# Substitutions in a nanobody against a Hyphomicrobiales histidine kinase

Target, a histidine kinase from Hyphomicrobiales: MAQQASMAFASPGGEKSKPSRKRPIDLVHLTRETYGNRALETEILSLFSRQTCGIVDRLLHANTDERVRLAKSLKGSARAVGAFRVAEMAEAIEQAPSDSRKIRDMEPVIDDVRDYIAAITR

Starting nanobody, numbered sequentially along the chain: QVQLQESGGGLVQPGGSLRLSCAASGFLIRLFDMSWVRQAPGEGREWVSSIDGAEDSTYYADSVKGRFTIARDNVKNTLYLLMDSLKSDDTAVYYCARDFLLDDYDSWGQGTQVTVSS

The two are predicted to dock like this:
Amino acid sequence: MAQQASMAFASPGGEKSKPSRKRPIDLVHLTRETYGNRALETEILSLFSRQTCGIVDRLLHANTDERVRLAKSLKGSARAVGAFRVAEMAEAIEQAPSDSRKIRDMEPVIDDVRDYIAAITR
Amino acid sequence: QVQLQESGGGLVQPGGSLRLSCAASGFLIRLFDMSWVRQAPGEGREWVSSIDGAEDSTYYADSVKGRFTIARDNVKNTLYLLMDSLKSDDTAVYYCARDFLLDDYDSWGQGTQVTVSS
Repeated sequence: MAQQASMAFASPGGEKSKPSRKRPIDLVHLTRETYGNRALETEILSLFSRQTCGIVDRLLHANTDERVRLAKSLKGSARAVGAFRVAEMAEAIEQAPSDSRKIRDMEPVIDDVRDYIAAITR
Repeated sequence: QVQLQESGGGLVQPGGSLRLSCAASGFLIRLFDMSWVRQAPGEGREWVSSIDGAEDSTYYADSVKGRFTIARDNVKNTLYLLMDSLKSDDTAVYYCARDFLLDDYDSWGQGTQVTVSS
């Protein structure tokens, strides 16, 4: 029941990359970014899930300078794992750090990603 | 399997320069935020500089801004800290640290000693 079996269904080379909006993580992108290194794929999925726990609360309690810094970091992490909706929302927060609505709107998207990671890493 | 190995430290006079290197293995540095953190004798660890994984944006502590430059070479999988105009206050062990989401360092090197003394 290893996550490797789930990740092995990515199809590099022959398929065009679909927008990741329907799936929380673009697994084809993840495999491409890690050069197929399954240990690295597993590691950054796990890191992303653990480190995004409570991220919305952390952002809400941060000042605007910290919000920009944290949002840029989240954008990078999200792009690395292929969580592109999260990356887009992080970029929007970076560009408008005083807009707490954008931060709160990210919570269900983060939850979906973390649930998906849990499902593919059981 | 994740390993970070710092090098390039040494003894240097005030006003001098050093380049620190951090060779990474077991992961790709381009996917992570990377940081330099230092620890002076008898003190806690102090963040020095970071480069983010999103856009290679660089950040510096006020105490080093304008004197230090962080850079990375993704082909060599190596992080650098270029230190100019060194002061005695810069004397510390310098650590390379990996961070996937800012300020949550999950891997560290063994450190390299920098001593600024006349």

All structures and binding outcomes here were computed, and none was measured.

## Mutant 1: Leu102Gln and Asp103Tyr

Against the starting design, the Leu102Gln/Asp103Tyr mutant tied on predicted affinity. In CDR3, Leu102 had rested against target Arg69, its backbone hydrogen bonding to target Arg58 and Ser73. Gln102 instead bonded to Arg58 and the backbone of target Gln51. Tyr103 gave up the aspartate's salt bridge to Arg69, and binder Asp104 lost its backbone bond to Gln51. Gains and losses may have cancelled, and neither substitution was kept.

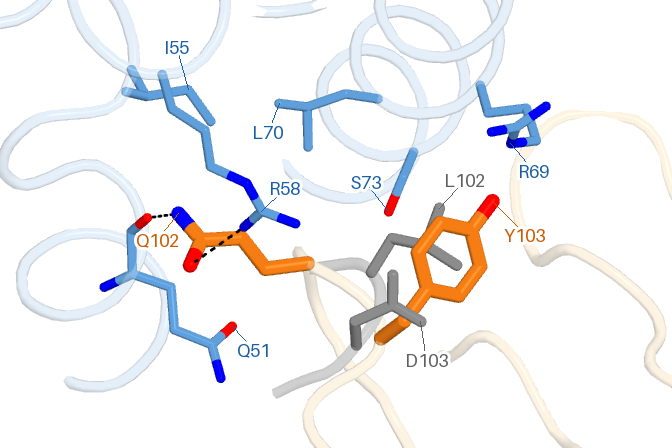
Leu102Gln and Asp103Tyr, with old side chains in gray, new ones in orange, and target residues including Gln51, Arg58 and Arg69 in blue. Each close-up shows one of several predicted models, with close polar atoms joined by dashes; the text goes by what most predictions agree on, which may be fewer bonds.

## Mutant 2: Glu55Gln and Tyr59Glu

The modelled affinity with Glu55Gln and Tyr59Glu trailed that of the starting design. Glu55 in CDR2 had formed salt bridges with target Lys72 and Lys75, which neutral glutamine only brushed. Tyr59 had grazed target Arg69 and Lys72, while Glu59 found no lasting partner. Losing the charge pairing is a plausible cause, though the substitutions were not tested separately.

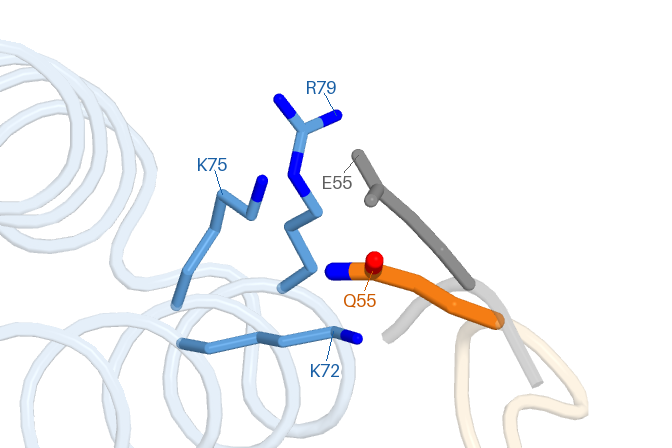
Glu55Gln beside target Lys72, Lys75 and Arg79.

## Mutant 3: Phe27Ile and Leu28Tyr

Phe27Ile with Leu28Tyr was predicted to be a major setback. In CDR1, Leu28 had nestled against target Tyr35 and Leu40, with Phe27 just reaching Leu40. The mutant could not be placed reliably, so its contacts are unknown. Tyrosine may have been too bulky, or the loop may have needed Phe27 to hold its shape.

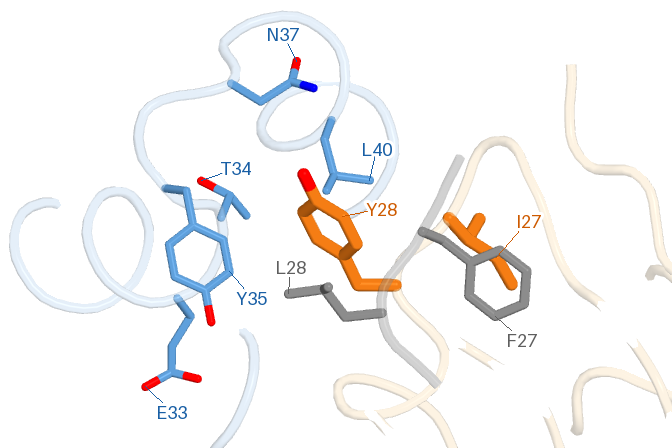
Phe27Ile and Leu28Tyr near target Glu33, Tyr35 and Leu40.

## Mutant 4: Ala54Gly and Glu55Asp

For the Ala54Gly/Glu55Asp mutant, computed affinity fell relative to the starting design. Glycine removed the alanine's faint contacts around target Gly76. Asp55 kept the salt bridge to target Lys72 but lost the one to Lys75, suggesting that an acid shorter by one methylene could not span the lysines.

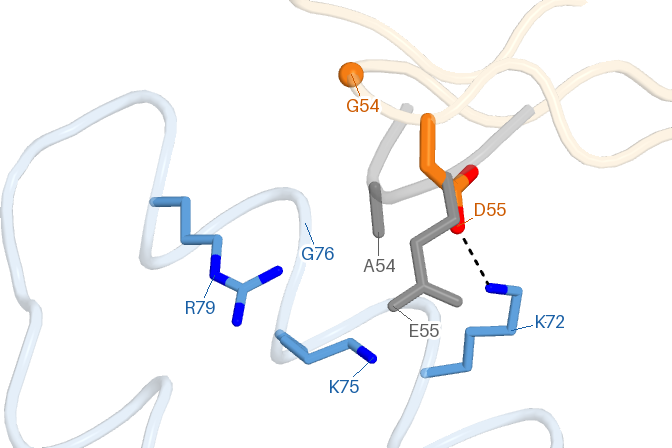
Ala54Gly and Glu55Asp with target Lys72, Lys75, Gly76 and Arg79.

## Mutant 5: Phe100Leu

Against the starting design, Phe100Leu won on predicted affinity and became the best design so far. This CDR3 phenylalanine had lain against target Ile44, Leu47, Phe48, Ser77, Ala80 and Val81. Leucine sat against target Leu47 and Arg50, and its backbone hydrogen bond moved from Ser77 to target Gln51. Binder Leu102 also gained contact with target Leu70, although binder Phe32 and Leu101 lost contacts.

The contacts alone do not explain the gain. Perhaps a smaller hydrophobic side chain let the loop settle with less strain.

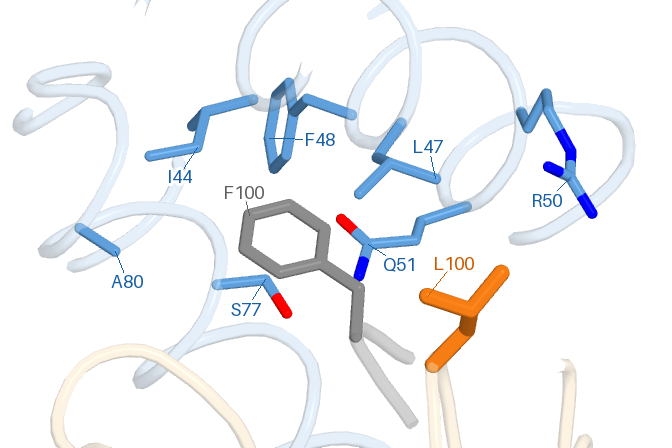
Phe100Leu among target Ile44, Leu47, Phe48, Arg50, Gln51 and Ser77.

## Mutant 6: Arg30Ser and Leu102Thr

The predicted affinity with Arg30Ser and Leu102Thr lagged far behind that of the Phe100Leu design. Arg30 in CDR1 had made a salt bridge with target Glu33 and hydrogen bonded to its backbone and to target Tyr35. Leu102 had covered target Arg69 and Leu70. No trustworthy complex emerged for the mutant. Serine lacks arginine's reach and charge, and threonine offers less nonpolar surface than leucine, so either could have contributed.

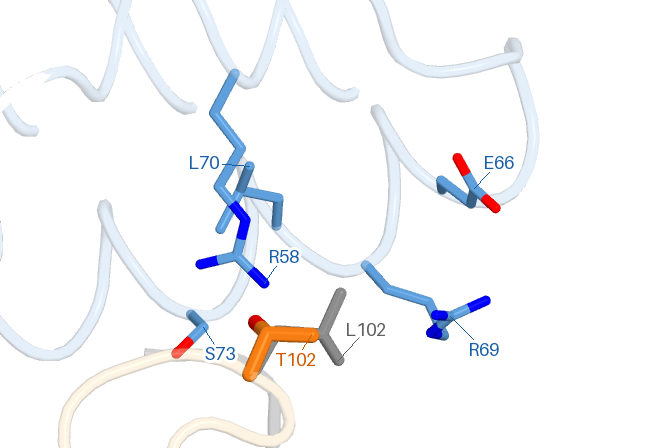
Leu102Thr near target Arg58, Arg69 and Leu70.

## Mutant 7: Ala54Gly and Leu102Pro

Ala54Gly with Leu102Pro was likely a wash, going by the prediction, and was not kept. Gly54 had no stable contact. Pro102 lost the backbone hydrogen bond to target Arg58 but fitted against target Arg69, Leu70 and Ser73, while binder Phe32 regained target Ile44. The added packing may have offset the missing bond.

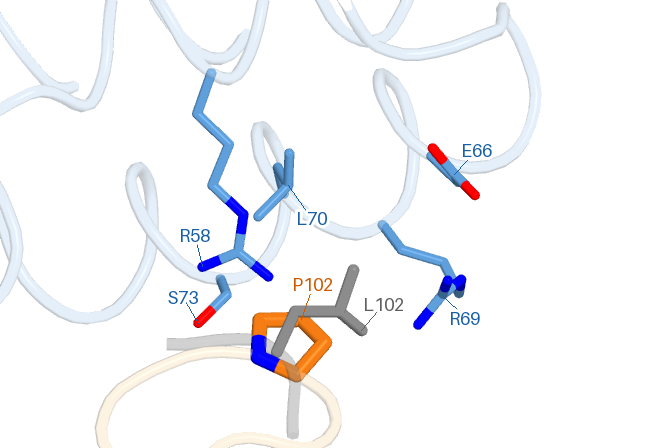
Leu102Pro with target Arg58, Arg69, Leu70 and Ser73.

## Mutant 8: Leu100Arg

For Leu100Arg, expected affinity fell sharply relative to the best design so far. Leucine had leaned on target Leu47 and Arg50, whereas the mutant had no dependable bound arrangement. A long, positively charged side chain probably suited this largely nonpolar patch poorly, especially beside a target arginine.

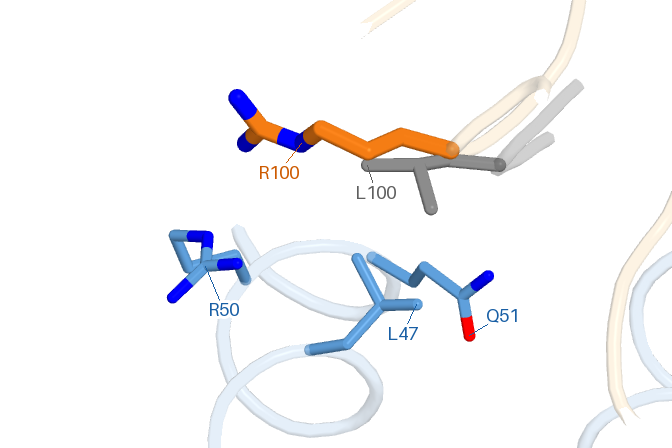
Leu100Arg beside target Leu47, Arg50 and Gln51.

## Mutant 9: Ala54Asp and Ser57Tyr

Against the best design so far, Ala54Asp with Ser57Tyr lost on modelled affinity. Where alanine had only skimmed the surface, Asp54 met target Gly76 and formed a salt bridge with target Arg79. Tyr57 lay against target Lys72 but lost the serine's hydrogen bond to it. Exposed salt bridges often gain little over contact with water, so this one may not have covered the cost.

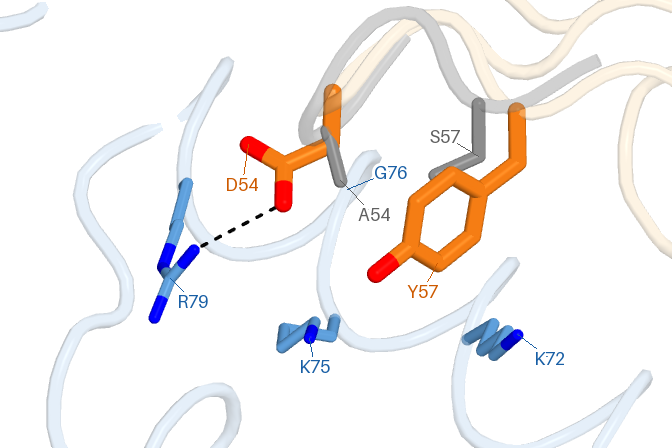
Ala54Asp and Ser57Tyr with target Lys72, Gly76 and Arg79.

## Mutant 10: Ser57Ala

The computed affinity conferred by Ser57Ala trailed that of the best design so far. Removing the hydroxyl ended the hydrogen bond to target Lys72 and left this CDR2 position without a steady partner. That suggests the bond was useful in this background, and it fits the Tyr57 result too.

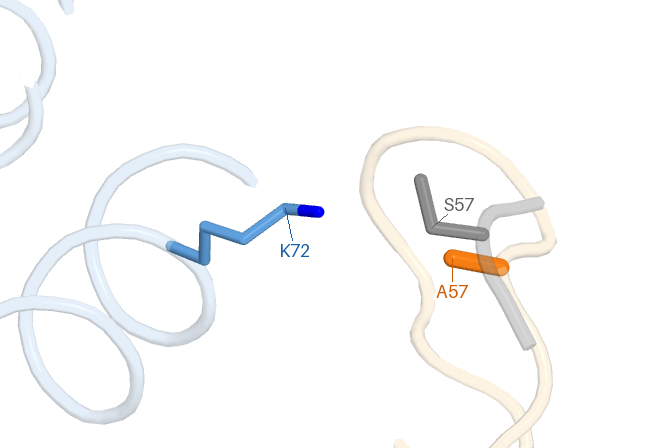
Ser57Ala next to target Lys72.

## Mutant 11: Asp33Glu and Leu101Ile

Asp33Glu with Leu101Ile was modelled as a large setback. In CDR1, Glu33 kept the aspartate's hydrogen bond to target Ser73. In CDR3, Ile101 retained target Ile55 and Leu74 but lost Leu70, Ser73 and the backbone bond to Arg58. Binder Ser57 also let go of target Lys72. The longer acid or the differently branched side chain may have shifted the loops, but their effects could not be separated.

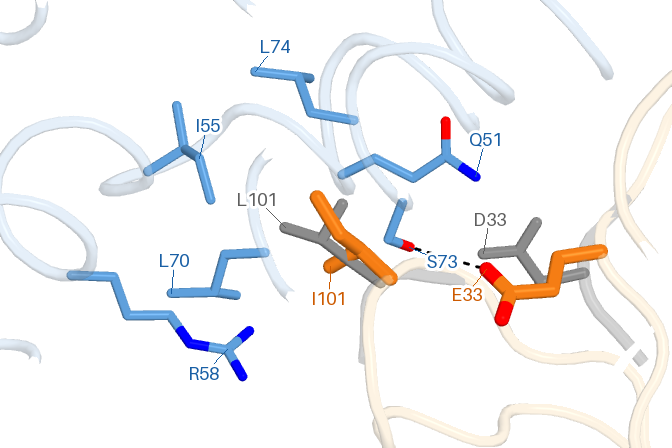
Asp33Glu and Leu101Ile among target Ile55, Arg58, Leu70, Ser73 and Leu74.

## Mutant 12: Leu100Asp and Asp106Tyr

For Leu100Asp with Asp106Tyr, predicted affinity dropped far below that of the best design so far. Leu100 had pressed against target Leu47 and Arg50, which binder Asp106 touched only lightly. The mutant's placement was too uncertain to interpret. Stripping water from a carboxylate beside Leu47 would probably be costly, though the tyrosine may share the blame.

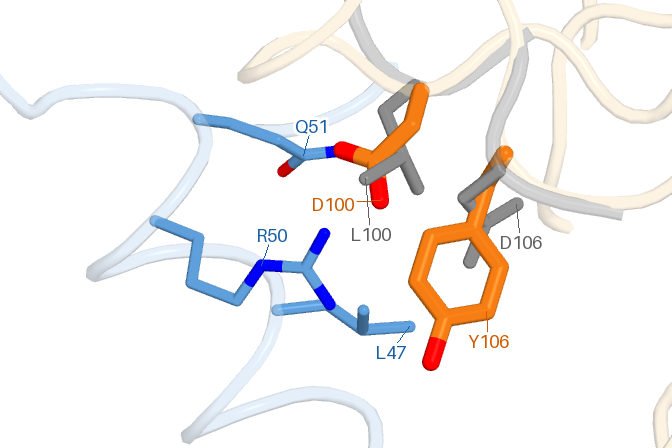
Leu100Asp and Asp106Tyr laid onto the earlier design's pose, with target Leu47, Arg50 and Gln51.

## Mutant 13: Asp52Leu and Leu102Ile

Against the best design so far, Asp52Leu with Leu102Ile won on predicted affinity, and both were carried forward with Phe100Leu. In CDR2, Asp52 had hardly reached target Lys72, whereas leucine packed against it, plausibly along the lysine's hydrocarbon stem. Ile102 preserved the backbone bond to target Arg58 and the contacts with target Arg69 and Leu70.

Binder Phe32 recovered target Ile44, while binder Ser57 lost its bond to Lys72. Better nonpolar packing may have outweighed that loss, but neither substitution was tested alone.

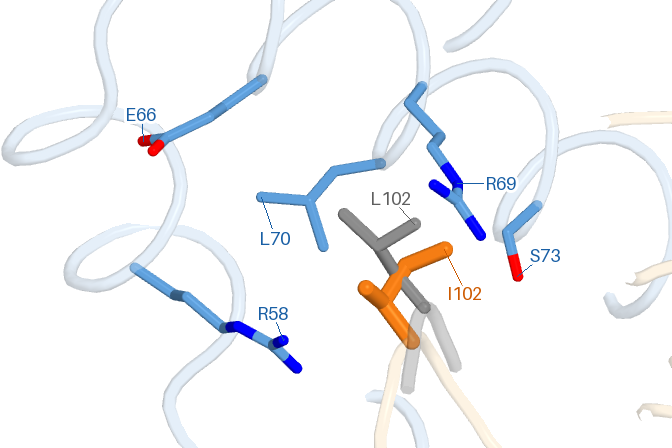
Leu102Ile beside target Arg58, Arg69 and Leu70.

## Mutant 14: Asp99Ser and Leu101Ile

Asp99Ser with Leu101Ile was predicted to be an improvement, and both joined the best design so far. Asp99 had made no lasting contact, and serine just grazed target Gln51. Position 101 left target Ile55, Arg58, Leu70 and Ser73 to sit against Gln51 and Thr52, with a backbone bond to Gln51. Binder Leu100 traded target Arg50 for Phe48 and Ser77, and binder Leu52 gained target Ser73.

CDR3 seems to have reseated itself. Leu101Ile had also been part of the much poorer mutant 11, so a pair's outcome can mislead about either member.

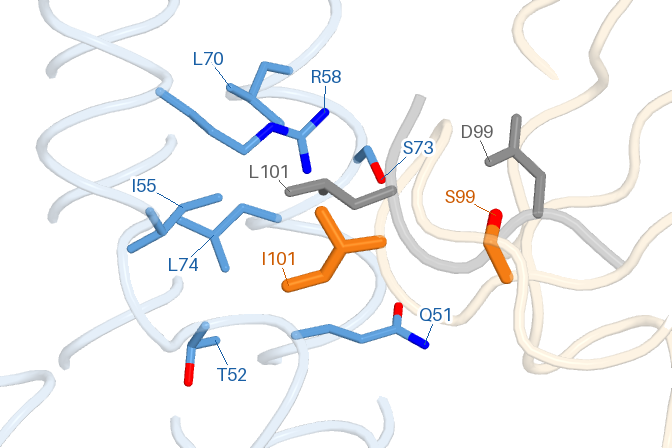
Asp99Ser and Leu101Ile with target Gln51, Thr52, Ile55 and Leu70.

## Mutant 15: Ala54Gly

For Ala54Gly alone, computed affinity stayed about level with the best design so far, and alanine was retained. Only a glancing contact with target Gly76 disappeared. This points to Glu55Asp as the likelier problem in mutant 4, although the background had since changed.

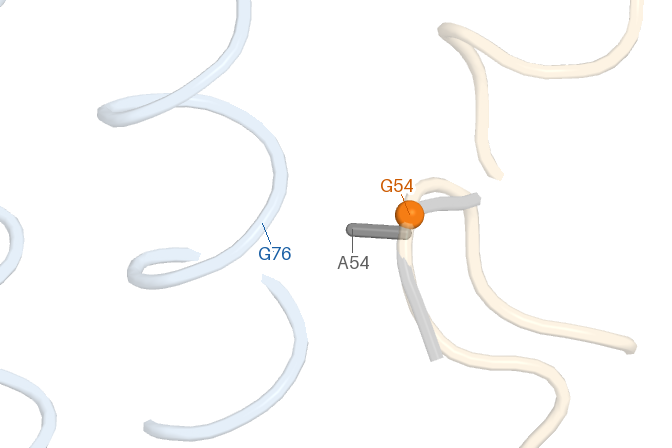
Ala54Gly next to target Gly76.

## Mutant 16: Leu100Arg in the updated background

Against the best design so far, Leu100Arg lost on predicted affinity. This time arginine could be placed. It kept the backbone bonds to target Gln51 and Ser77 and the packing with Leu47 and Ser77, swapped target Phe48 for Ile44, and added a hydrogen bond to Ser77. Binder Ile102, however, lost its backbone bond to target Arg58. The new contacts probably did not repay the cost of putting a charge among hydrophobic residues.

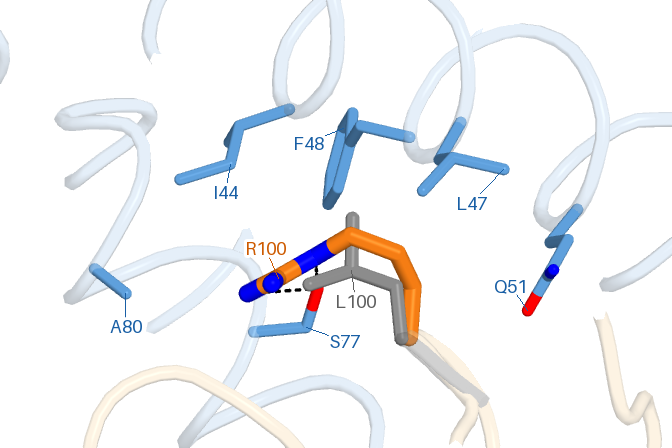
Leu100Arg among target Ile44, Leu47, Phe48, Gln51 and Ser77.

## The resulting design

The overall best was mutant 14, carrying Asp52Leu, Asp99Ser, Phe100Leu, Leu101Ile and Leu102Ile. It was predicted to bind far better than the starting nanobody, with a confidently modelled interface.

Final sequence: QVQLQESGGGLVQPGGSLRLSCAASGFLIRLFDMSWVRQAPGEGREWVSSILGAEDSTYYADSVKGRFTIARDNVKNTLYLLMDSLKSDDTAVYYCARSLIIDDYDSWGQGTQVTVSS

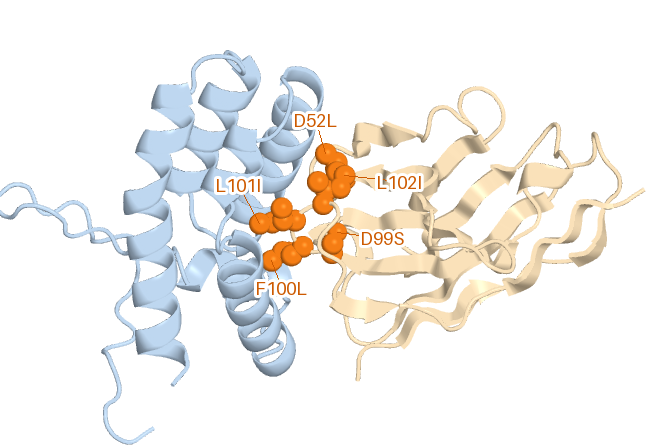
The whole final complex, with the target in pale blue, the binder in pale orange and the side chains that differ from the start as orange spheres.

## What this target wants from a binder

The predictions favored medium-sized aliphatic side chains at binder positions 100 to 102, with the loop's backbone hydrogen bonding to target Gln51, Arg58, Ser73 and Ser77. At position 100, facing target Leu47 and Phe48, leucine beat phenylalanine, and every mutant with a charge there did worse. Position 102 appeared more forgiving, accepting glutamine, proline or isoleucine within paired substitutions.

In CDR2, the favored design had leucine at 52 against target Lys72 and Ser73, and a full-length glutamate at 55 reaching target Lys75. Binder Ala54 contributed little. Replacing binder Ser57 was unfavorable while it bonded to Lys72, though later designs managed without that bond.

In CDR1, the predictions favored keeping Leu28 and Phe32 on the nonpolar surface around target Leu40, Arg30 paired with target Glu33, and Asp33 bonded to target Ser73. Every mutant that altered this loop fared much worse, although each carried two substitutions. The final design also retained salt bridges from binder Arg98 to target Glu43 and from binder Asp103 to target Arg69.

The changes to avoid, on these predictions, were disturbing CDR1, shortening or neutralizing binder Glu55, and putting a charge at binder position 100.